Engineer: The target is a bacterial Rrf2 family protein.

Target sequence: MQVSSRFTIAVHIFTCIAIAEKKYKVTSKFLASSINVNPVIIRNIVLMLKAHGLIDSRQGTSGIKIAKCPSEITLLDIFNAVESLDNGRLFSFHENPAQDCPVGSHIHSVLDGRLAQIQNALEKELKSISLVSIIEDAEAQIARDAEVANNDCSAEA

Starting minibinder sequence: MLRELRRLLRIAQRLKADPKYARFADMIEDLENDTLDAIDMVEFYEANFGGGKAEKHPRLARKYARLIREELRMVIRRARRLRTAIANA

Predicted complex (target, then binder):
Amino acid sequence: MQVSSRFTIAVHIFTCIAIAEKKYKVTSKFLASSINVNPVIIRNIVLMLKAHGLIDSRQGTSGIKIAKCPSEITLLDIFNAVESLDNGRLFSFHENPAQDCPVGSHIHSVLDGRLAQIQNALEKELKSISLVSIIEDAEAQIARDAEVANNDCSAEA
Amino acid sequence: MLRELRRLLRIAQRLKADPKYARFADMIEDLENDTLDAIDMVEFYEANFGGGKAEKHPRLARKYARLIREELRMVIRRARRLRTAIANA
């Protein structure tokens, strides 16, 4: 299943932008090499994030930036952006179950309510997590590593 | 459209490799990056909205089409600015 990979790559992209833009021009090429995934995957995810107003182009360069304050972005916003072609759904139902089969004719009525409950629980949890909390956790980890090496990454922000 | 974008990409890559144009390296890299983005955006659109599939998500298809047009205008602008800068050197 590839749904979780799109989402986790998208969160990684945001974290990378927030931290790396202090020193580097952040392009899709930069992200692809930093995250270690196929550049086409990065460009497609960046396009989805742009279409939902979460990422924007920088003026005058080929770089990208986070379009909003990270405190205004939730993990639900990111999930919905990268799953928008599936209407933000975690599961896709297979099409056209056989209507002349007793199981096929009833599978929607059996599953739809249960899938809705799972979807609602997922969305509630994702909405509760802000992007800023992810970025701050990453910065704290980097700062701890820098203190072992007698360095302070938070002072460079 | 893809054919023209791929041609432009090859031109940018040729200029990038040529020491004669080293002083324009930042402009060439920006053109290369934006052209690669444009190629992938067009391919993404065709894969997801081509062949009548846009009807499934018409508002989203229009958003992506608008973003692609904006990217194409940026690519054209960067190409023109680079050409002018080279001509004035």

Analyst: All structures and effects on binding here are computed predictions, untested by experiment.

Engineer: What would you expect from D30L in the binder?

Analyst: Expect weaker binding, likely. D30, on helix 2, forms a salt bridge with target K25 and hydrogen bonds with target S62. Leucine can do neither and only grazes target G60, while binder N33 also loses its contacts. This spot seems to suit a polar side chain, and the starting design remains the running best.

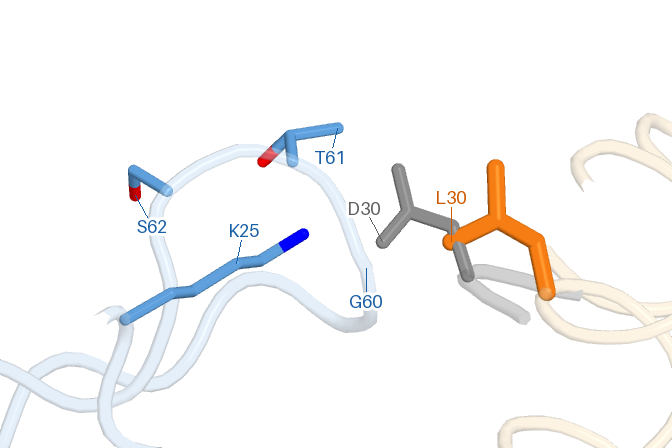
D30L near target K25, G60, T61 and S62, with the old side chain gray, the new one orange and target residues blue. These views use one predicted model apiece and draw its polar contacts as dashes; the description keeps to bonds found in a majority of the models.

Engineer: Does D30E, which keeps the charge, make the binder weaker?

Analyst: Yes, it is predicted to be weaker, so D30 stays. Glutamate finds no lasting partner, and binder N33 and D34 both let go of target S62. Charge alone appears insufficient: the extra methylene may put the carboxylate out of position for this target loop.

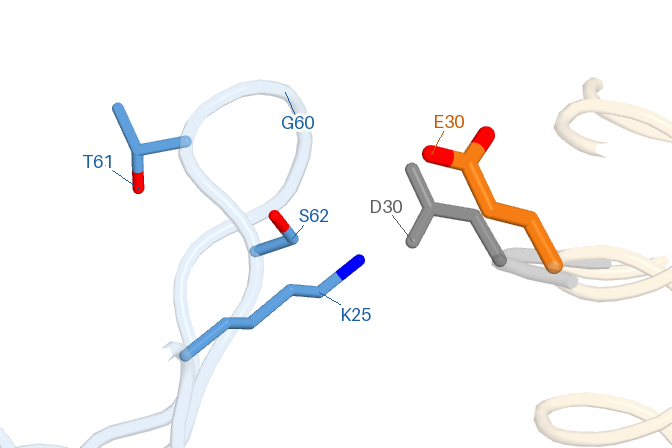
D30E beside target K25, G60, T61 and S62.

Engineer: True or false: D40V would cost the binder some binding.

Analyst: False; it gains predicted binding and becomes the running best. The aspartate, on helix 2, lies against target V40 and forms a salt bridge with target R43. Valine gives those up and rests against target R43 and N44, plausibly suiting the nonpolar stretch of the arginine. Binder N33 also gains hydrogen bonds to R43, although binder D30 loosens its hold on target S62.

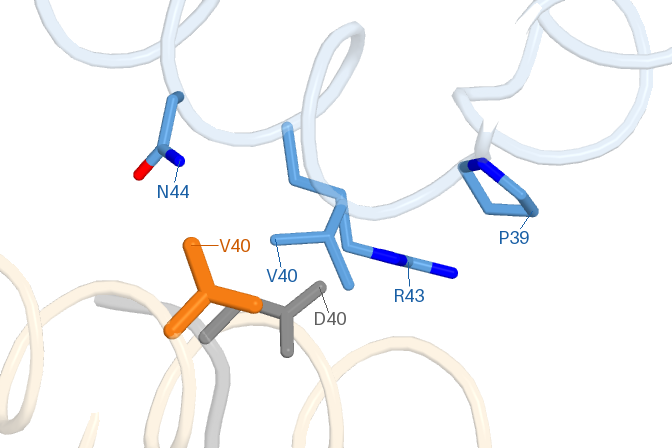
D40V with target P39, V40, R43 and N44.

Engineer: What would you expect if D34L were added to that?

Analyst: Expect roughly unchanged binding. In the running best, D34 on helix 2 has no stable target contact. Leucine reaches target T61 and S62, and binder D30 regains hydrogen bonds to S62, but binder N33 loses its bonds to target R43. The gains and losses may cancel, and the substitution is not kept.

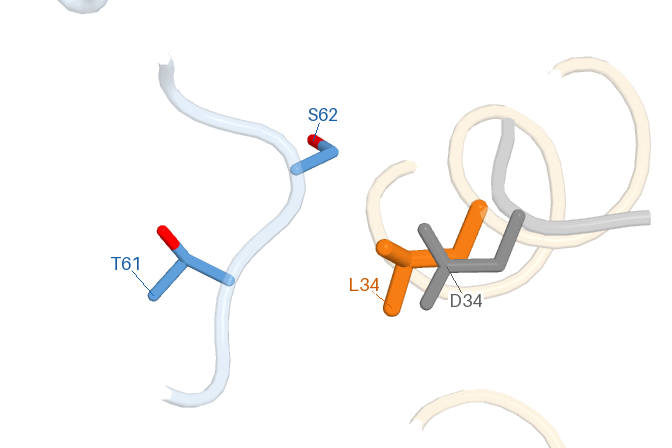
D34L next to target T61 and S62.

Engineer: Can you tell me whether V40F weakens the binder?

Analyst: Yes, it is far weaker in the prediction. Phenylalanine keeps valine's contacts with target R43 and N44 and adds target L47, yet binder N33 and L36 both disengage from R43. The ring probably crowds the arginine's surroundings, so touching more of the target brings no benefit. Valine stays.

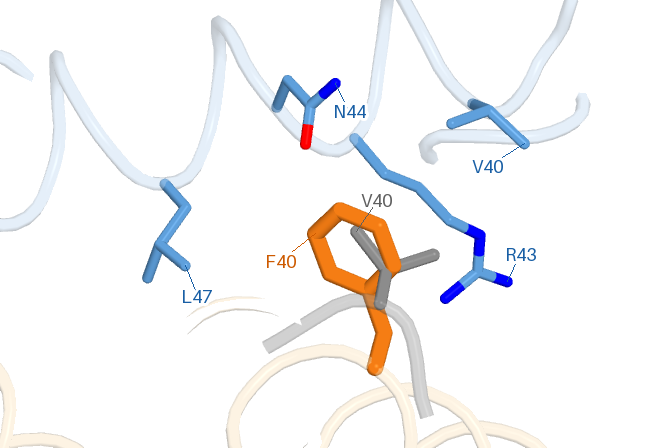
V40F among target V40, R43, N44 and L47.

Engineer: True or false: D30E would cost binding now that D40V is in place.

Analyst: False; predicted binding is retained, though the variant is not carried forward. Here D30 has only its salt bridge to target K25, which glutamate trades for a faint touch on target T61. The earlier penalty may therefore have come mainly from losing contacts with target S62. The same substitution can fare differently in a different background.

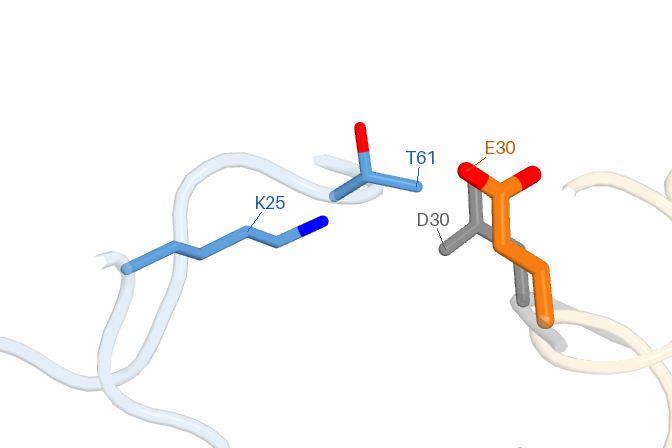
D30E with target K25 and T61.

Engineer: What should I expect from V40L?

Analyst: Expect much weaker binding, likely, so valine stays. Leucine still meets target R43 but loses target N44. Binder N33 loses its hydrogen bonds to R43, and binder F44 parts from target L85. Taken with phenylalanine, this suggests little room for a hydrophobic side chain longer than valine.

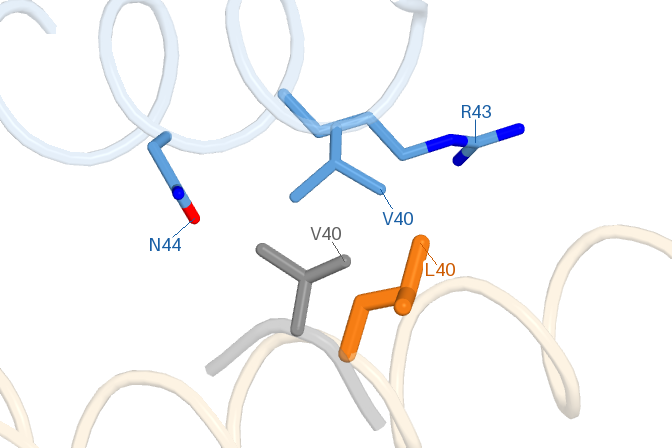
V40L facing target V40, R43 and N44.

Engineer: I wonder whether going smaller, with V40A, weakens the binder.

Analyst: Not weaker, just about equivalent as modeled, and the running best keeps valine. Alanine touches only target R43, and the same binder N33 and F44 contacts disappear as with leucine, though F44 picks up target N44. Those shared losses alone cannot explain leucine's large penalty. Size is the likelier cause, with small nonpolar residues fitting best.

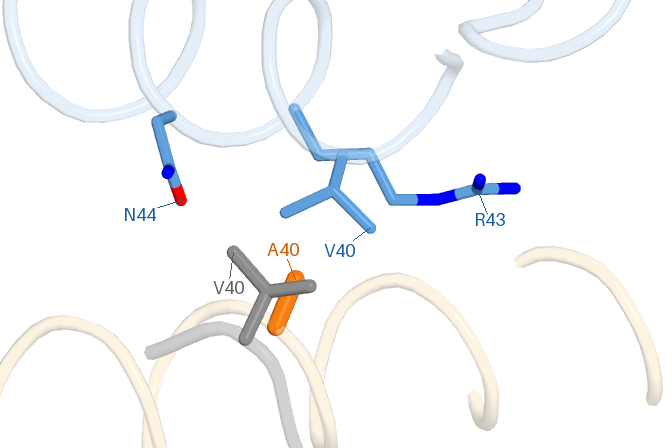
V40A alongside target V40, R43 and N44.

Engineer: True or false: D37E would cost some binding.

Analyst: True, a great deal of predicted binding is lost. D37, on helix 2, forms a salt bridge with target R43, whereas glutamate hardly engages it. Binder N33 also loses its bonds to that arginine. The pairing seems to depend on aspartate's shorter reach, so D37 is retained.

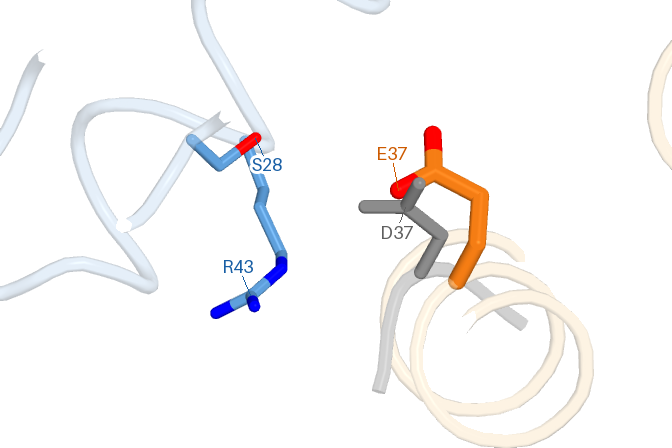
D37E near target S28 and R43.

Engineer: What would you expect if M41Y were applied?

Analyst: Expect stronger binding, probably. Methionine, on helix 2, contacts only target L47, while tyrosine spans both target L47 and R43. Its broad ring plausibly covers the leucine and the arginine's hydrocarbon stem together. Binder D37 adds a hydrogen bond to target S28, and binder D30 and N33 settle against target S62 and T27, respectively. The running best now carries D40V and M41Y.

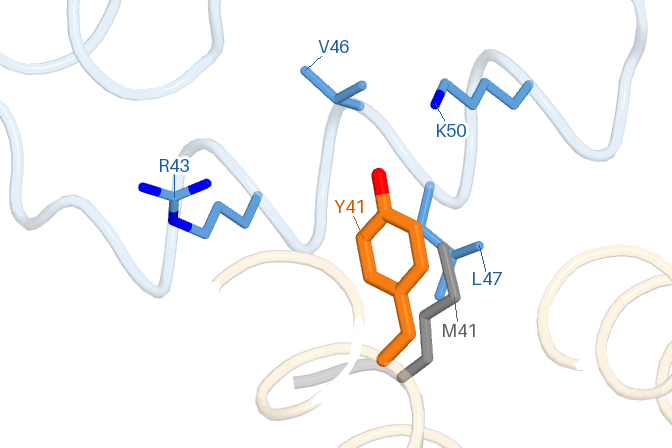
M41Y with target R43, V46, L47 and K50.

Engineer: Would L67Y make this a weaker binder?

Analyst: Yes, weaker by prediction, so it is dropped. Leucine, on helix 3, nestles against target L47, K50 and A51. Tyrosine loses L47, and binder R78 loses its hydrogen bond to the backbone of target T61. A new salt bridge from binder E71 to target K50 evidently does not compensate. The ring may be too bulky for this patch.

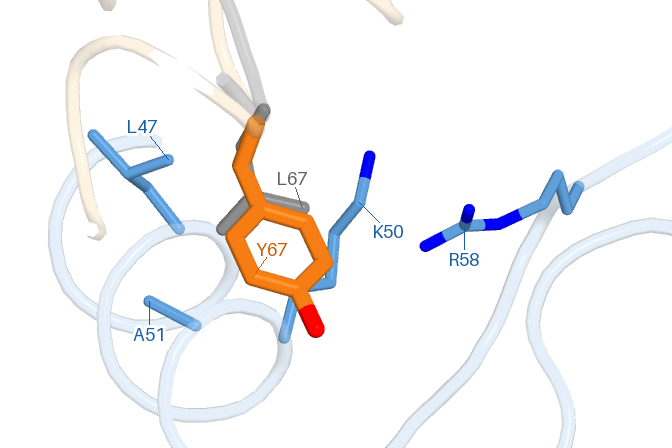
L67Y beside target L47, K50, A51 and R58.

Engineer: True or false: N33Y would give up some binding.

Analyst: True, computed binding falls, and N33 stays. This helix 2 asparagine rests on target T27 and hydrogen bonds with target R43. Tyrosine merely brushes target K29 and R43, and the bond between binder D37 and target S28 disappears. A compact amide seems to fit this polar site better than a large ring.

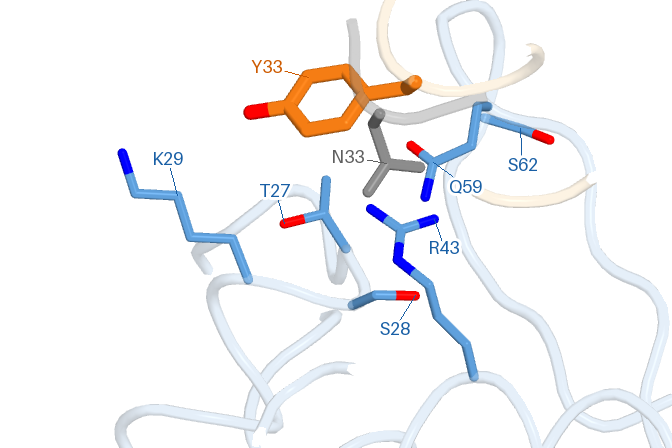
N33Y amid target T27, S28, K29, R43, Q59 and S62.

Engineer: What would you expect of L36Q?

Analyst: Expect about the same binding, leaving the running best as it is. Like leucine, glutamine lies along target R43 from helix 2, and it adds a hydrogen bond there. However, the backbone hydrogen bond between binder N33 and R43 goes, as does the contact of binder L67 with target L47. The new bond may simply replace another.

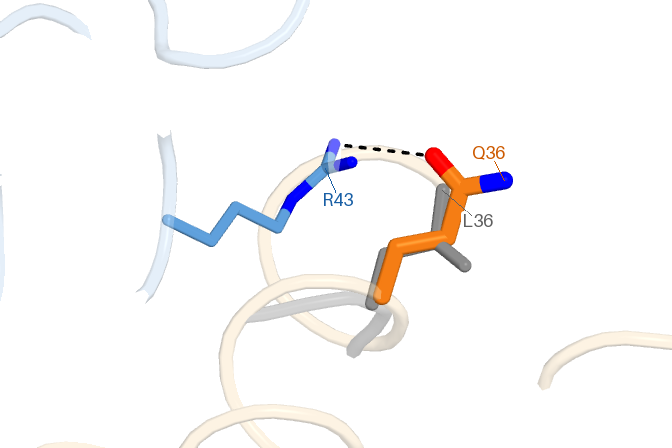
L36Q next to target R43.

Engineer: Could you tell me if E71I weakens binding?

Analyst: Not weaker, just equivalent in the prediction, and it is not adopted. E71, on helix 3, only skims target K50, and isoleucine makes no persistent contact. A few contacts shift elsewhere, including the loss of binder Y41 against target R43, but position 71 seems to contribute little in this background.

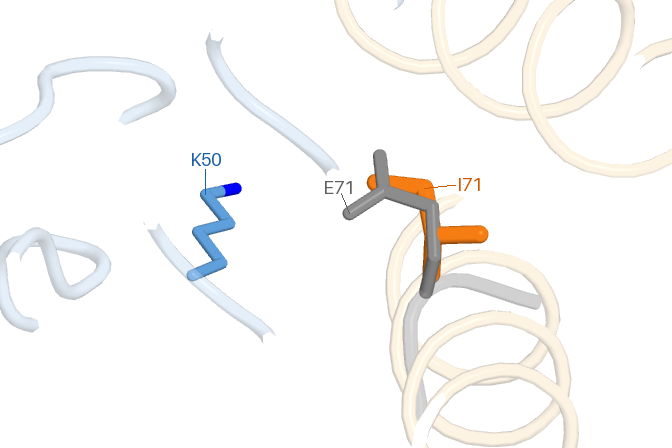
E71I near target K50.

Engineer: True or false: L67V would cost the binder some of its binding.

Analyst: False; it is predicted to gain binding and becomes the running best. Valine touches target L47, K50 and A51 just as leucine does, so its own contacts do not explain the gain. Elsewhere, target K50 gains a hydrogen bond from binder Y41 and a salt bridge from binder E71, and binder M74 meets target S57, although binder H57 leaves target L85. The shorter side chain may let its neighbors seat better.

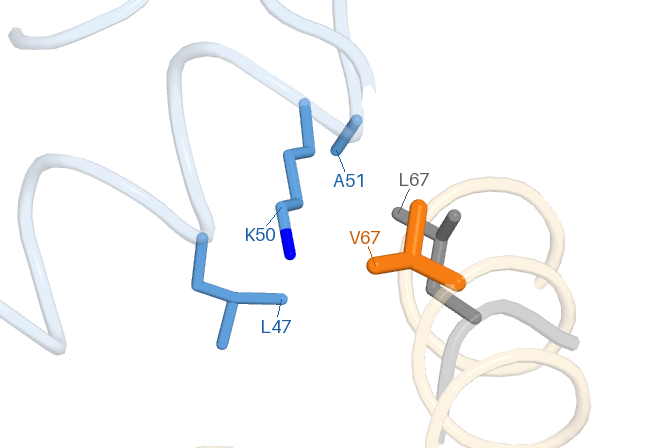
L67V with target L47, K50 and A51.

Engineer: Which variant is best overall?

Analyst: The one combining D40V, M41Y and L67V. It is predicted to bind far better than the start, and its interface is modeled with confidence.

Its sequence: MLRELRRLLRIAQRLKADPKYARFADMIEDLENDTLDAIVYVEFYEANFGGGKAEKHPRLARKYARVIREELRMVIRRARRLRTAIANA

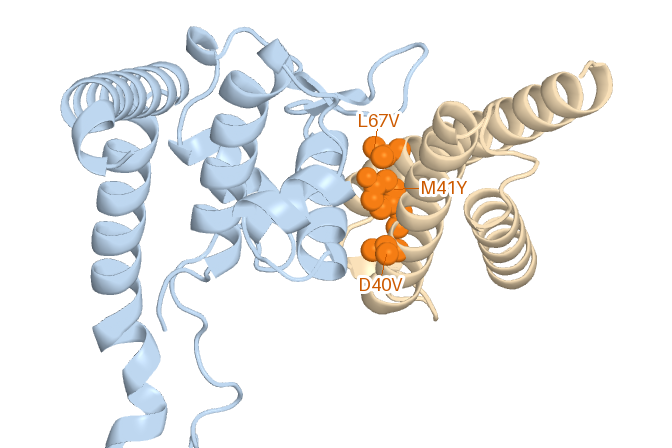
The whole complex, with the target pale blue, the binder pale orange and the side chains from D40V, M41Y and L67V as orange spheres.

Engineer: What does this target want from a binder?

Analyst: The predictions favor a close fit around target R43, supplied by binder helix 2: aspartate at 37 for the salt bridge, asparagine at 33 for hydrogen bonding, valine or alanine at 40, and leucine or glutamine at 36. They favor tyrosine at binder 41, spanning target R43, L47 and K50, and aspartate at binder 30, near target K25 and S62.

On binder helix 3, they favor a compact valine at 67 against target L47, K50 and A51. Binder F44 and Y64 cover target L47 and M48, and binder F49 and L60 meet target L85, though no variant tests those positions.

The things to avoid in the binder are long or bulky side chains at 40, tyrosine at 33 or 67, glutamate at 37, and replacing D30 where it bonds to target S62. Added hydrophobicity at binder 34 or 71 brings no predicted gain. Across this site, the predictions favor matching a side chain's length as carefully as its chemistry.